Client: My target is phosphoglycerate mutase from Desulfovibrio vulgaris: MGVPTFETTDTPEKNASCAVILLRHAATTGGEGRAIGRTPLPLSPEGLRQAAALCKVMRQCRPAALYASPASRARDTLGPLLDECTVHLIDDMDEIDMGQWDGRTFDSIRQREPEQYNRRGRDMAHFRIPGGETFADVQRRVMTAVRHMAQGPRPAVCITHAGCLRVVACTLTRTPLEDLMSFRFSHLHGLAMTGPSSALHLEKADVTLEDLPSLL

My starting design is a 71-residue minibinder: MPRLKSRAGELTFLRPDRARSVAKRDEEGNLVIYRDPPNSIPEEEFEEQKKLLEKAFEEAVEFFERFGDLE

Predicted complex (target, then binder):
């Protein structure tokens, strides 16, 4: 006996209900072994190729909203898209403020401030970099910004930083913030999340440029 | 010097309260920067955001000329 279906809408959704996609900025040069927060870094030759690849994908499949950290490396990742699209810069998506450590090598910091260097290693979440932020501070401001983007047009894409991605990953996976360094994000890799803005959950843990057409 | 092609791009500096500093090009290609809503952002903060937006637009033009398609 056939039962008539009154729910005839079948539609397999290719990219149903994605809310926010966060991507790490393209590769830079001059930052290796350094504490980089707010110090400007140019894109490397590889970073320029990555930005060109992102631009090609985004011209084919546009997000409903496009955001970026105000950092020059995040803006440069968008390249000509800055002149082609509406782009929103959001302060709260900037990298951790490295304060007095910004731009210095970790070797120099360890050599000259070994006590503070070791305190950070014992408490990644709550150690305050002199003149800077804690990762707990970053988690609060980044999660506020992410929820704000989720209340706007969907899906949204935001170009941001590894530190921001790590704190979001901790939140969405219920991982203690002390363990944030266990999350690794290659340049132009990131996270996708969905759900109500008050209860976002992880949709995809390792988003690449190749994933974007199905998520947008 | 080559002229930048007319584009529909708009760059904003978006605050948590959704007020924004907006940069875009007018019909003549001139960069126009304003607050939306009007007077929604204190003058000192707006001047800082304006400088950032001007710099970001200049950098995008340079990238476009070096690494993007000039069409």
């Amino acid at each position: 006996m056939g039962v008539p279906t009154f729910e005839t809408t079948d539609t397999p959704e290719k990219n149903a209900s994605c809310a926010v996609i966060l991507l790490r900025h393209a590769a830079t040069t001059g930052g290796e072994g350094r504490a980089i927060g707010r110090t400007p870094l140019p894109l490397s030759p590889e970073g320029l190729r990555q930005a060109a690849a992102l631009c090609k994908v985004m011209r084919q499949c546009r997000p409903a909203a496009l955001y970026a950290s105000p950092a020059s490396r995040a803006r440069d990742t968008l390249g000509p898209l800055l002149d082609e699209c509406t782009v929103h810069l959001i302060d709260d998506m900037d990298e951790i403020d490295m304060g007095q450590w910004d731009g210095r090598t970790f070797d120099s910091i360890r050599q000259r401030e070994p006590e503070q260097y070791n305190r950070r290693g014992r408490d990644m979440a709550h150690f305050r970099i002199p003149g800077g932020e804690t990762f707990a501070d970053v988690q609060r401001r980044v999660m506020t910004a992410v929820r704000h983007m989720a209340q706007g047009p969907r899906p949204a894409v935001c170009i941001t930083h590894a530190g921001c991605l790590r704190v979001v990953a901790c939140t969405l996976t219920r991982t203690p913030l002390e363990d944030l360094m266990s999350f690794r994000f290659s340049h132009l890799h990131g996270l996708a999340m969905t759900g109500p803005s008050s209860a976002l959950h992880l949709e995809k843990a390792d988003v690449t440029l190749e994933d974007l057409p199905s998520l947008l | 010097m080559p002229r930048l092609k007319s584009r529909a791009g708009e760059l904003t500096f978006l605050r948590p309260d959704r007020a924004r500093s907006v940069a875009k090009r007018d019909e003549e290609g001139n960069l126009v920067i304003y607050r939306d809503p009007p007077n929604s952002i204190p003058e000192e903060e707006f001047e800082e955001q304006k400088k950032l937006l001007e710099k970001a637009f200049e950098e995008a033009v340079e990238f476009f000329e070096r690494f993007g398609d000039l069409e």

How does it sit?

Consultant: All structures and binding outcomes here are computed predictions, not laboratory measurements. The binder's first strand, E10 to L14, pairs through backbone hydrogen bonds with target C85, V87 and L89. Its helix lies alongside, with A60 against target L82, F63 and F67 against target L48, and E59 forming a salt bridge with target R75.

Client: Trial 1 is F64R, at a helix position that rests on target P80. Does it impair binding?

Consultant: Yes, predicted binding is severely impaired, so the start remains the working design. No reliable pose emerges. In this sequence, a charged side chain may not make up for the ring's packing against proline.

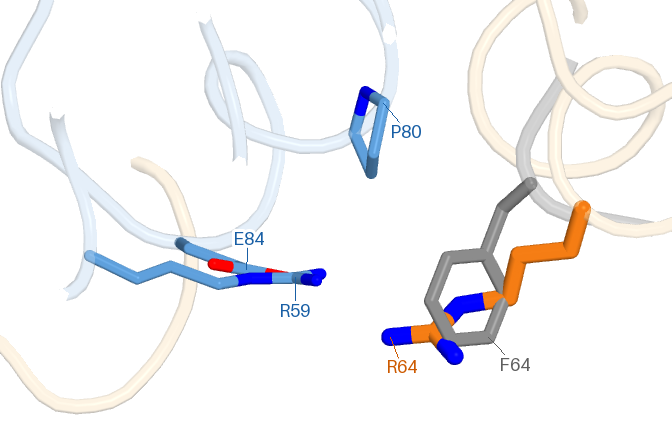
F64R overlaid on the earlier pose, with the old side chain gray, the new one orange, and target R59, P80 and E84 blue. These views use one predicted model apiece and draw its polar contacts as dashes; some don't hold up in repeat predictions, and the text doesn't count them.

Client: Trial 2 combines L53F and F67Y in the helix. L53 grazes target L89, and F67 contacts target L48. Should I expect binding to stay intact or change?

Consultant: Expect a large change for the worse, with no dependable pose. Extra bulk at 53 or a hydroxyl at 67 could disturb nonpolar packing, but their effects cannot be separated.

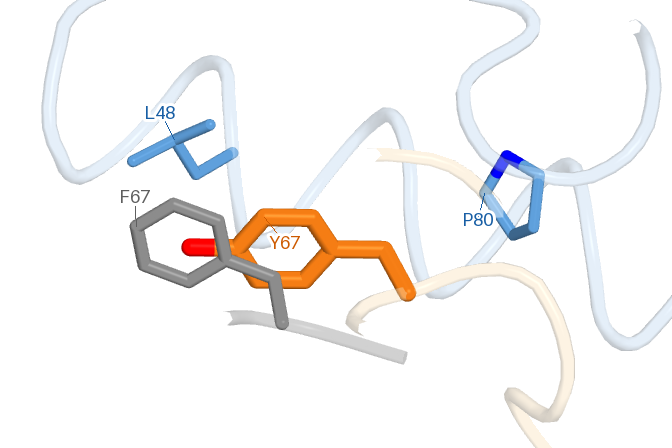
F67Y overlaid on the earlier pose, with target L48 and P80.

Client: Trial 3 is E48R, at a helix position with no steady target contact. What is the expected outcome relative to the working design?

Consultant: Likely impaired. The binder's placement becomes uncertain, and the contacts don't explain why reversing this charge matters.

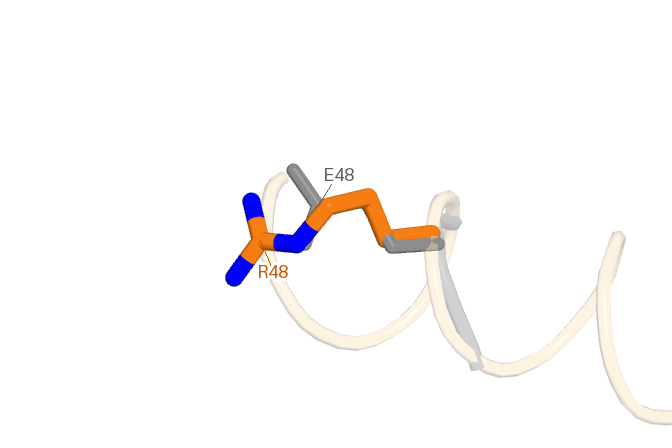
E48R overlaid on the earlier pose, with no target residue close enough to draw.

Client: In the binder's second strand, R18 brushes target H148 and G152. If R18G were made in trial 4, would binding suffer?

Consultant: No, it is predicted to hold steady. G18 has no lasting target contact, suggesting those light touches contribute little. The working design stays unchanged.

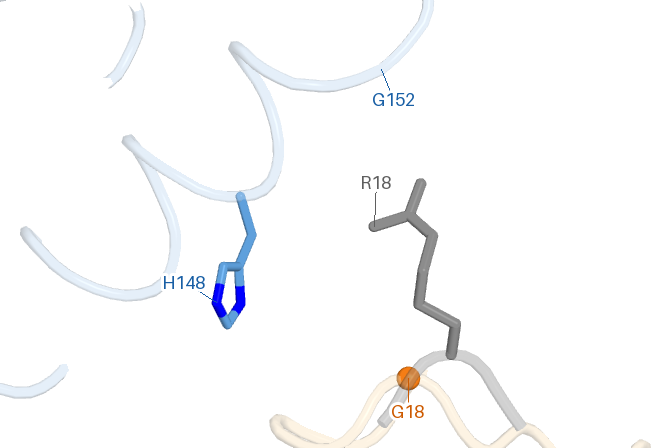
R18G, with target H148 and G152.

Client: Trial 5 is F63L, where the helix meets target L48, D76 and G79. Does it impair binding?

Consultant: Yes, modelled binding drops sharply, and no clear pose remains. The smaller leucine may cover too little of that surface in this setting.

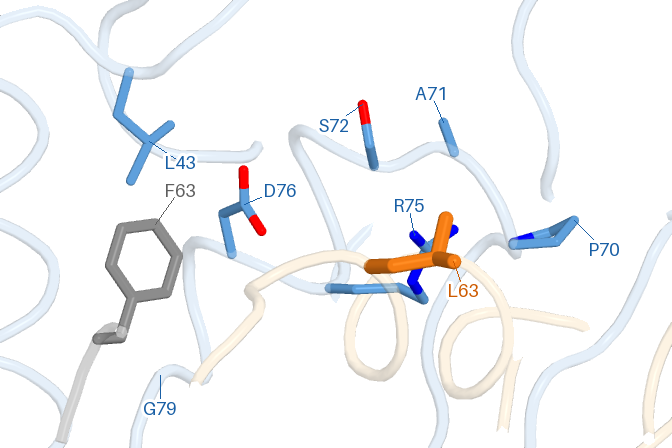
F63L overlaid on the earlier pose, with target residues including R75, D76 and G79.

Client: Trial 6 is R15L, at a first-strand position without a consistent target contact. Should I expect any change?

Consultant: Yes, predicted binding is much worse, with no trustworthy pose. The contacts offer no explanation, though arginine might support the binder's own fold.

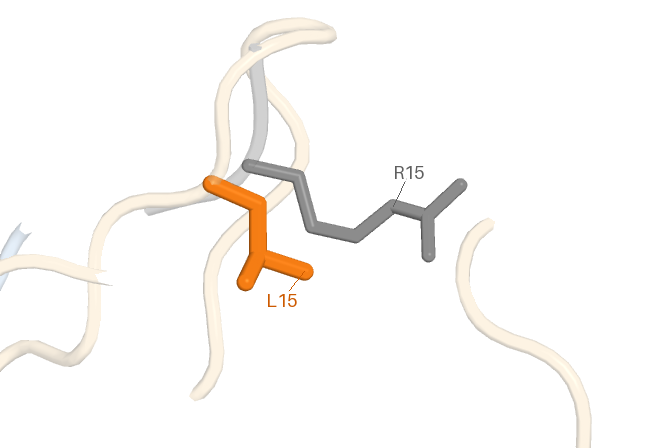
R15L overlaid on the earlier pose, with no target residue close enough to draw.

Client: Trial 7 is L11I. This first-strand leucine lies against target V87 and L89. Report the expected outcome.

Consultant: Likely improved, and L11I joins the working design. I11 keeps target L89 and packs against L82 in place of V87. Isoleucine branches near the backbone, which suits strands and may fit better between these leucines.

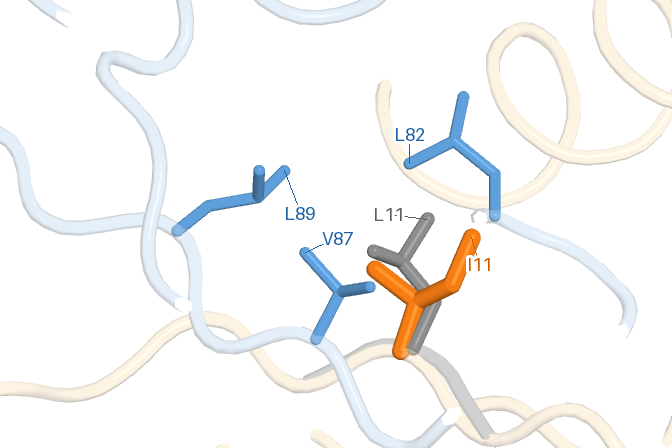
L11I, with target L82, V87 and L89.

Client: With I11 present, binder F63 contacts target L48, A51, G79 and P80. Would binding suffer from F63L in trial 8?

Consultant: Yes, it is predicted to suffer badly, again without a settled pose. The ring's broad contact still seems necessary in this sequence.

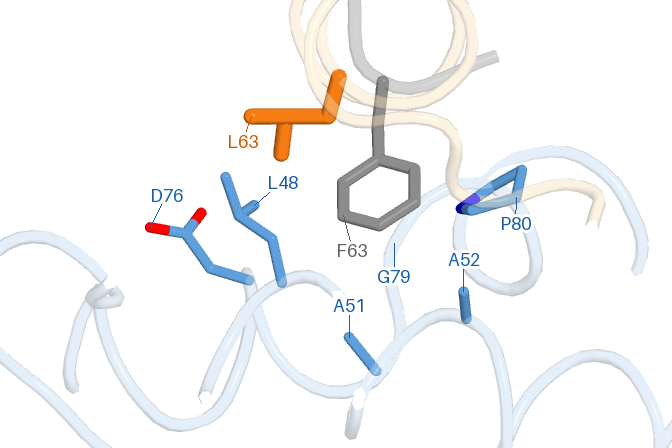
F63L overlaid on the earlier pose, with target residues including L48, A51, G79 and P80.

Client: Trial 9 is F13M, where the first strand presses on target P70, L89 and D91. Does it impair binding?

Consultant: Yes, greatly, according to the prediction, and the binder cannot be placed reliably. Methionine is also nonpolar, but its flexible chain probably replaces a flat ring poorly here.

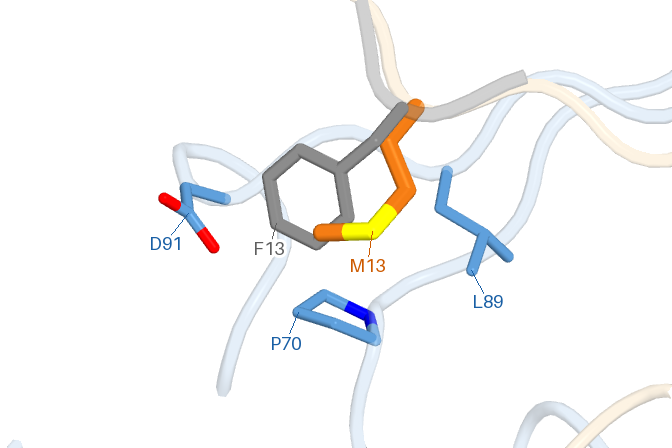
F13M overlaid on the earlier pose, with target P70, L89 and D91.

Client: Trial 10 is E10F. This strand residue makes backbone hydrogen bonds with target C85 and V87 and leans on T86. Should I expect binding to stay intact?

Consultant: No, expect it to become far worse, with no convincing pose. Phenylalanine could make the same backbone bonds, so the likelier problem is its bulk or the lost charge.

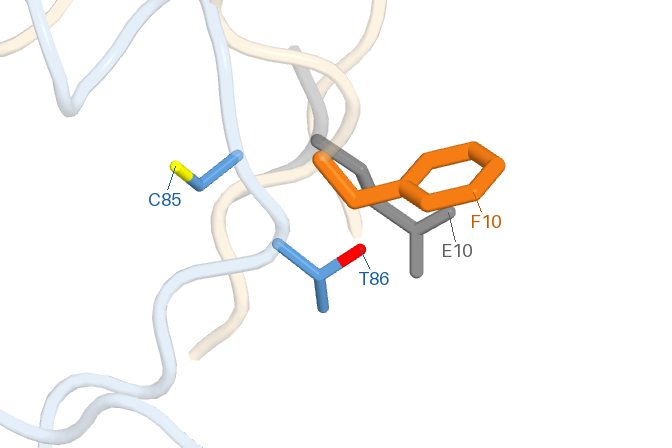
E10F overlaid on the earlier pose, with target C85 and T86.

Client: Trial 11 combines R18G and F64R. Binder R18 now grazes target Q151, while F64 has no steady target contact. What is the expected outcome?

Consultant: Likely improved, and both mutations are carried forward. G18 makes no stable contact, R64 packs against target D83 and forms a salt bridge with it, and binder L52 reaches target L89.

The salt bridge is a plausible cause, though neither mutation is tested alone alongside I11. The contrast with trial 1 may arise because F64 now has no packing to lose.

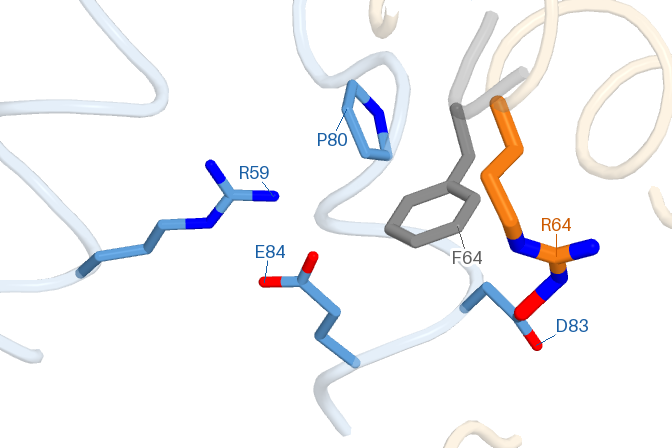
F64R, with target R59, P80, D83 and E84.

Client: Trial 12 pairs I11V with R66W. I11 sits against target L82 and L89, and the helix's R66 against target L48. Would binding suffer?

Consultant: Yes, computed binding suffers heavily, leaving the pose unresolved. Valine may underfill the space between the leucines, or tryptophan may crowd the helix contact. Either or both could be responsible.

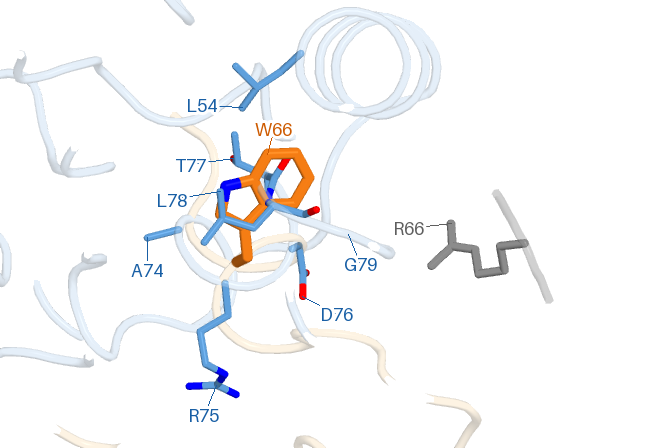
R66W overlaid on the earlier pose, with target residues including L54, R75, D76 and G79.

Client: Trial 13 is R7A, at a loop residue that now forms a salt bridge with target D83. Does it impair binding?

Consultant: No, predicted binding is left intact, though the mutation isn't kept. A7 only skims target D83 and E84, and binder L52 loses target L89. The bridge may be dispensable because binder R64 also pairs with that aspartate.

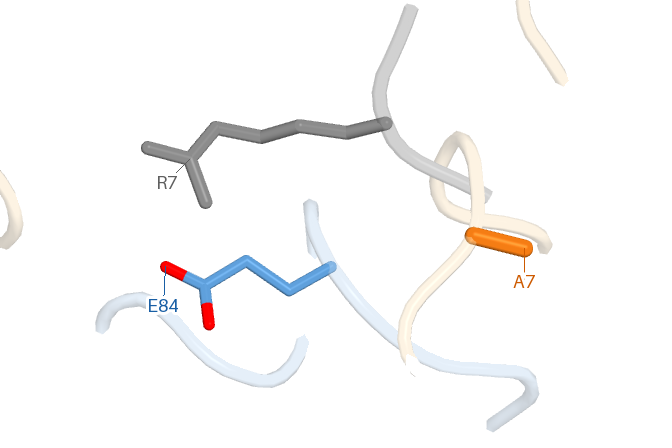
R7A, with the old binder overlaid on the new pose beside target E84.

Client: Trial 14 combines T12L and A56W. In the strand, T12 makes backbone hydrogen bonds with target V87 and L89, plus a hydrogen bond to H88. In the helix, A56 just reaches target R75. Should I expect a change?

Consultant: Expect a steep decline, with no reliable pose. Leucine lacks threonine's hydroxyl, and tryptophan may be too large for alanine's place, but neither can be blamed individually.

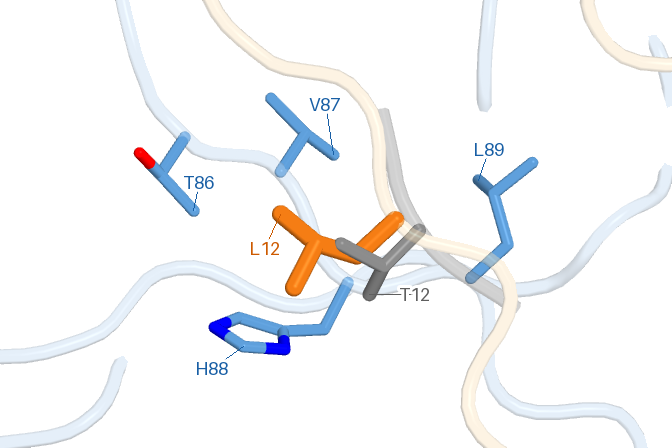
T12L, with target T86, V87, H88 and L89.

Client: Trial 15 is F67I. This helix residue now covers target L48, A51, G79 and P80. Report the expected outcome.

Consultant: Likely comparable, so the working design keeps F67. I67 contacts target A52 and P80. Binder F13 gains packing with target P70 and L89, and binder R25 a salt bridge with target D83, while binder R66 loses target L48. These shifts may roughly cancel.

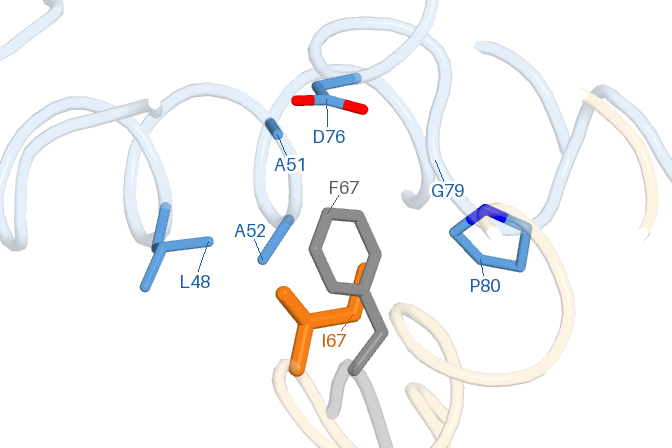
F67I, with target residues including L48, A52 and P80.

Client: Binder F63 now touches target D76 and G79. If F63L were made in trial 16, would binding suffer?

Consultant: No, predicted binding actually improves, and the mutation is kept. L63 holds the same contacts. Binder F13 gains target L89, while target D83 gains a salt bridge from binder R25 and packing from binder F57. Binder L52 loses target L89, and binder F67 loses target L48.

In trials 5 and 8 the ring also reached target L48. With G18 and R64 present its footprint is smaller, so leucine may suffice and let the helix settle differently.

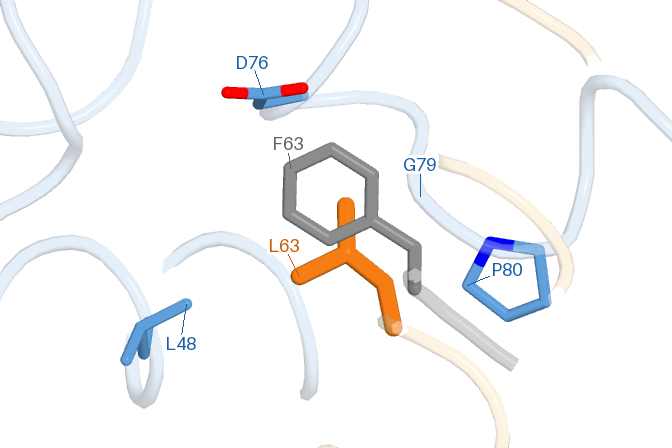
F63L, with target L48, D76, G79 and P80.

Client: Trial 17 is A60M, where the helix rests on target L82. Does it impair binding?

Consultant: Yes, predicted binding is impaired, so A60 stays. M60 still meets target L82. Binder A56 and F67 gain target R75 and L48 respectively, and binder R66 hydrogen-bonds to the backbone of target L43. However, binder I11, F13 and R25 lose their respective contacts with target L82, L89 and D83. The longer side chain may shift the helix at the strands' expense.

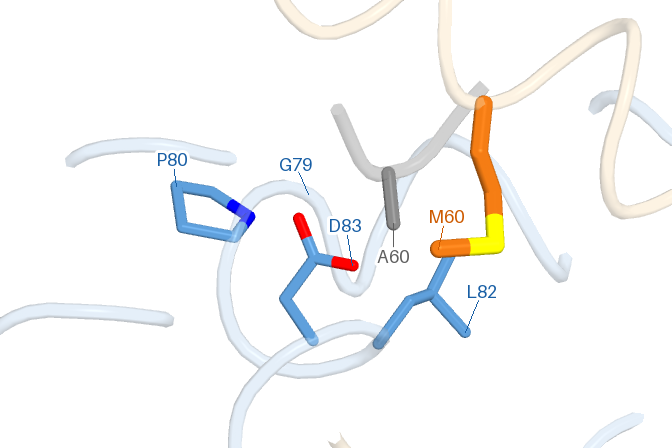
A60M, with target G79, P80, L82 and D83.

Client: Which design ranks best overall?

Consultant: The one carrying L11I, R18G, F63L and F64R. Its predicted binding is far better than the start's, and its interface is modelled with confidence. Its sequence is: MPRLKSRAGEITFLRPDGARSVAKRDEEGNLVIYRDPPNSIPEEEFEEQKKLLEKAFEEAVELRERFGDLE

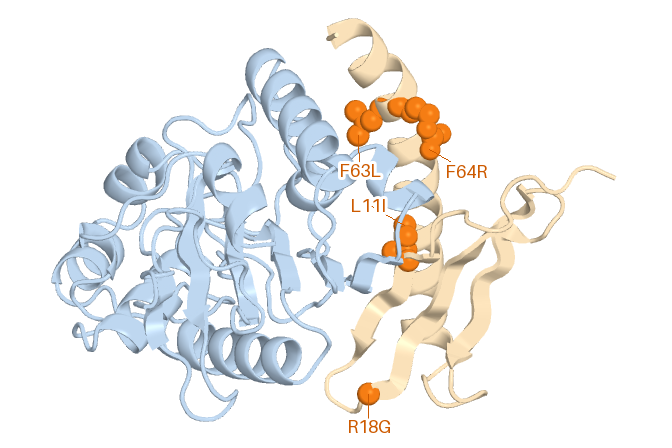
The whole final complex, with the target pale blue, the binder pale orange, and side chains that differ from the start as orange spheres.

Client: What does this target want from a binder?

Consultant: The predictions favor a strand paired with the backbone of target C85, V87 and L89. Along it, they prefer isoleucine at binder position 11, between target L82 and L89, and phenylalanine at binder position 13, against target P70, L89 and D91. Binder T12 adds a hydrogen bond to target H88.

On the binder's helix, they favor a small residue at 60 and a nonpolar one at 67, where phenylalanine and isoleucine both serve against target P80. Complementary charges surround this packing: binder R25 and R64 pair with target D83, binder R64 also with target E84, and binder E59 with target R75. Context matters, since the binder's R64 is favored only alongside I11 and G18, and its L63 only once all three are present.

The predictions argue against E10F, F13M and A60M, and against the pairs L53F with F67Y, I11V with R66W, and T12L with A56W. They also disfavor R15L and E48R, so a position without a steady target contact is not necessarily free to change.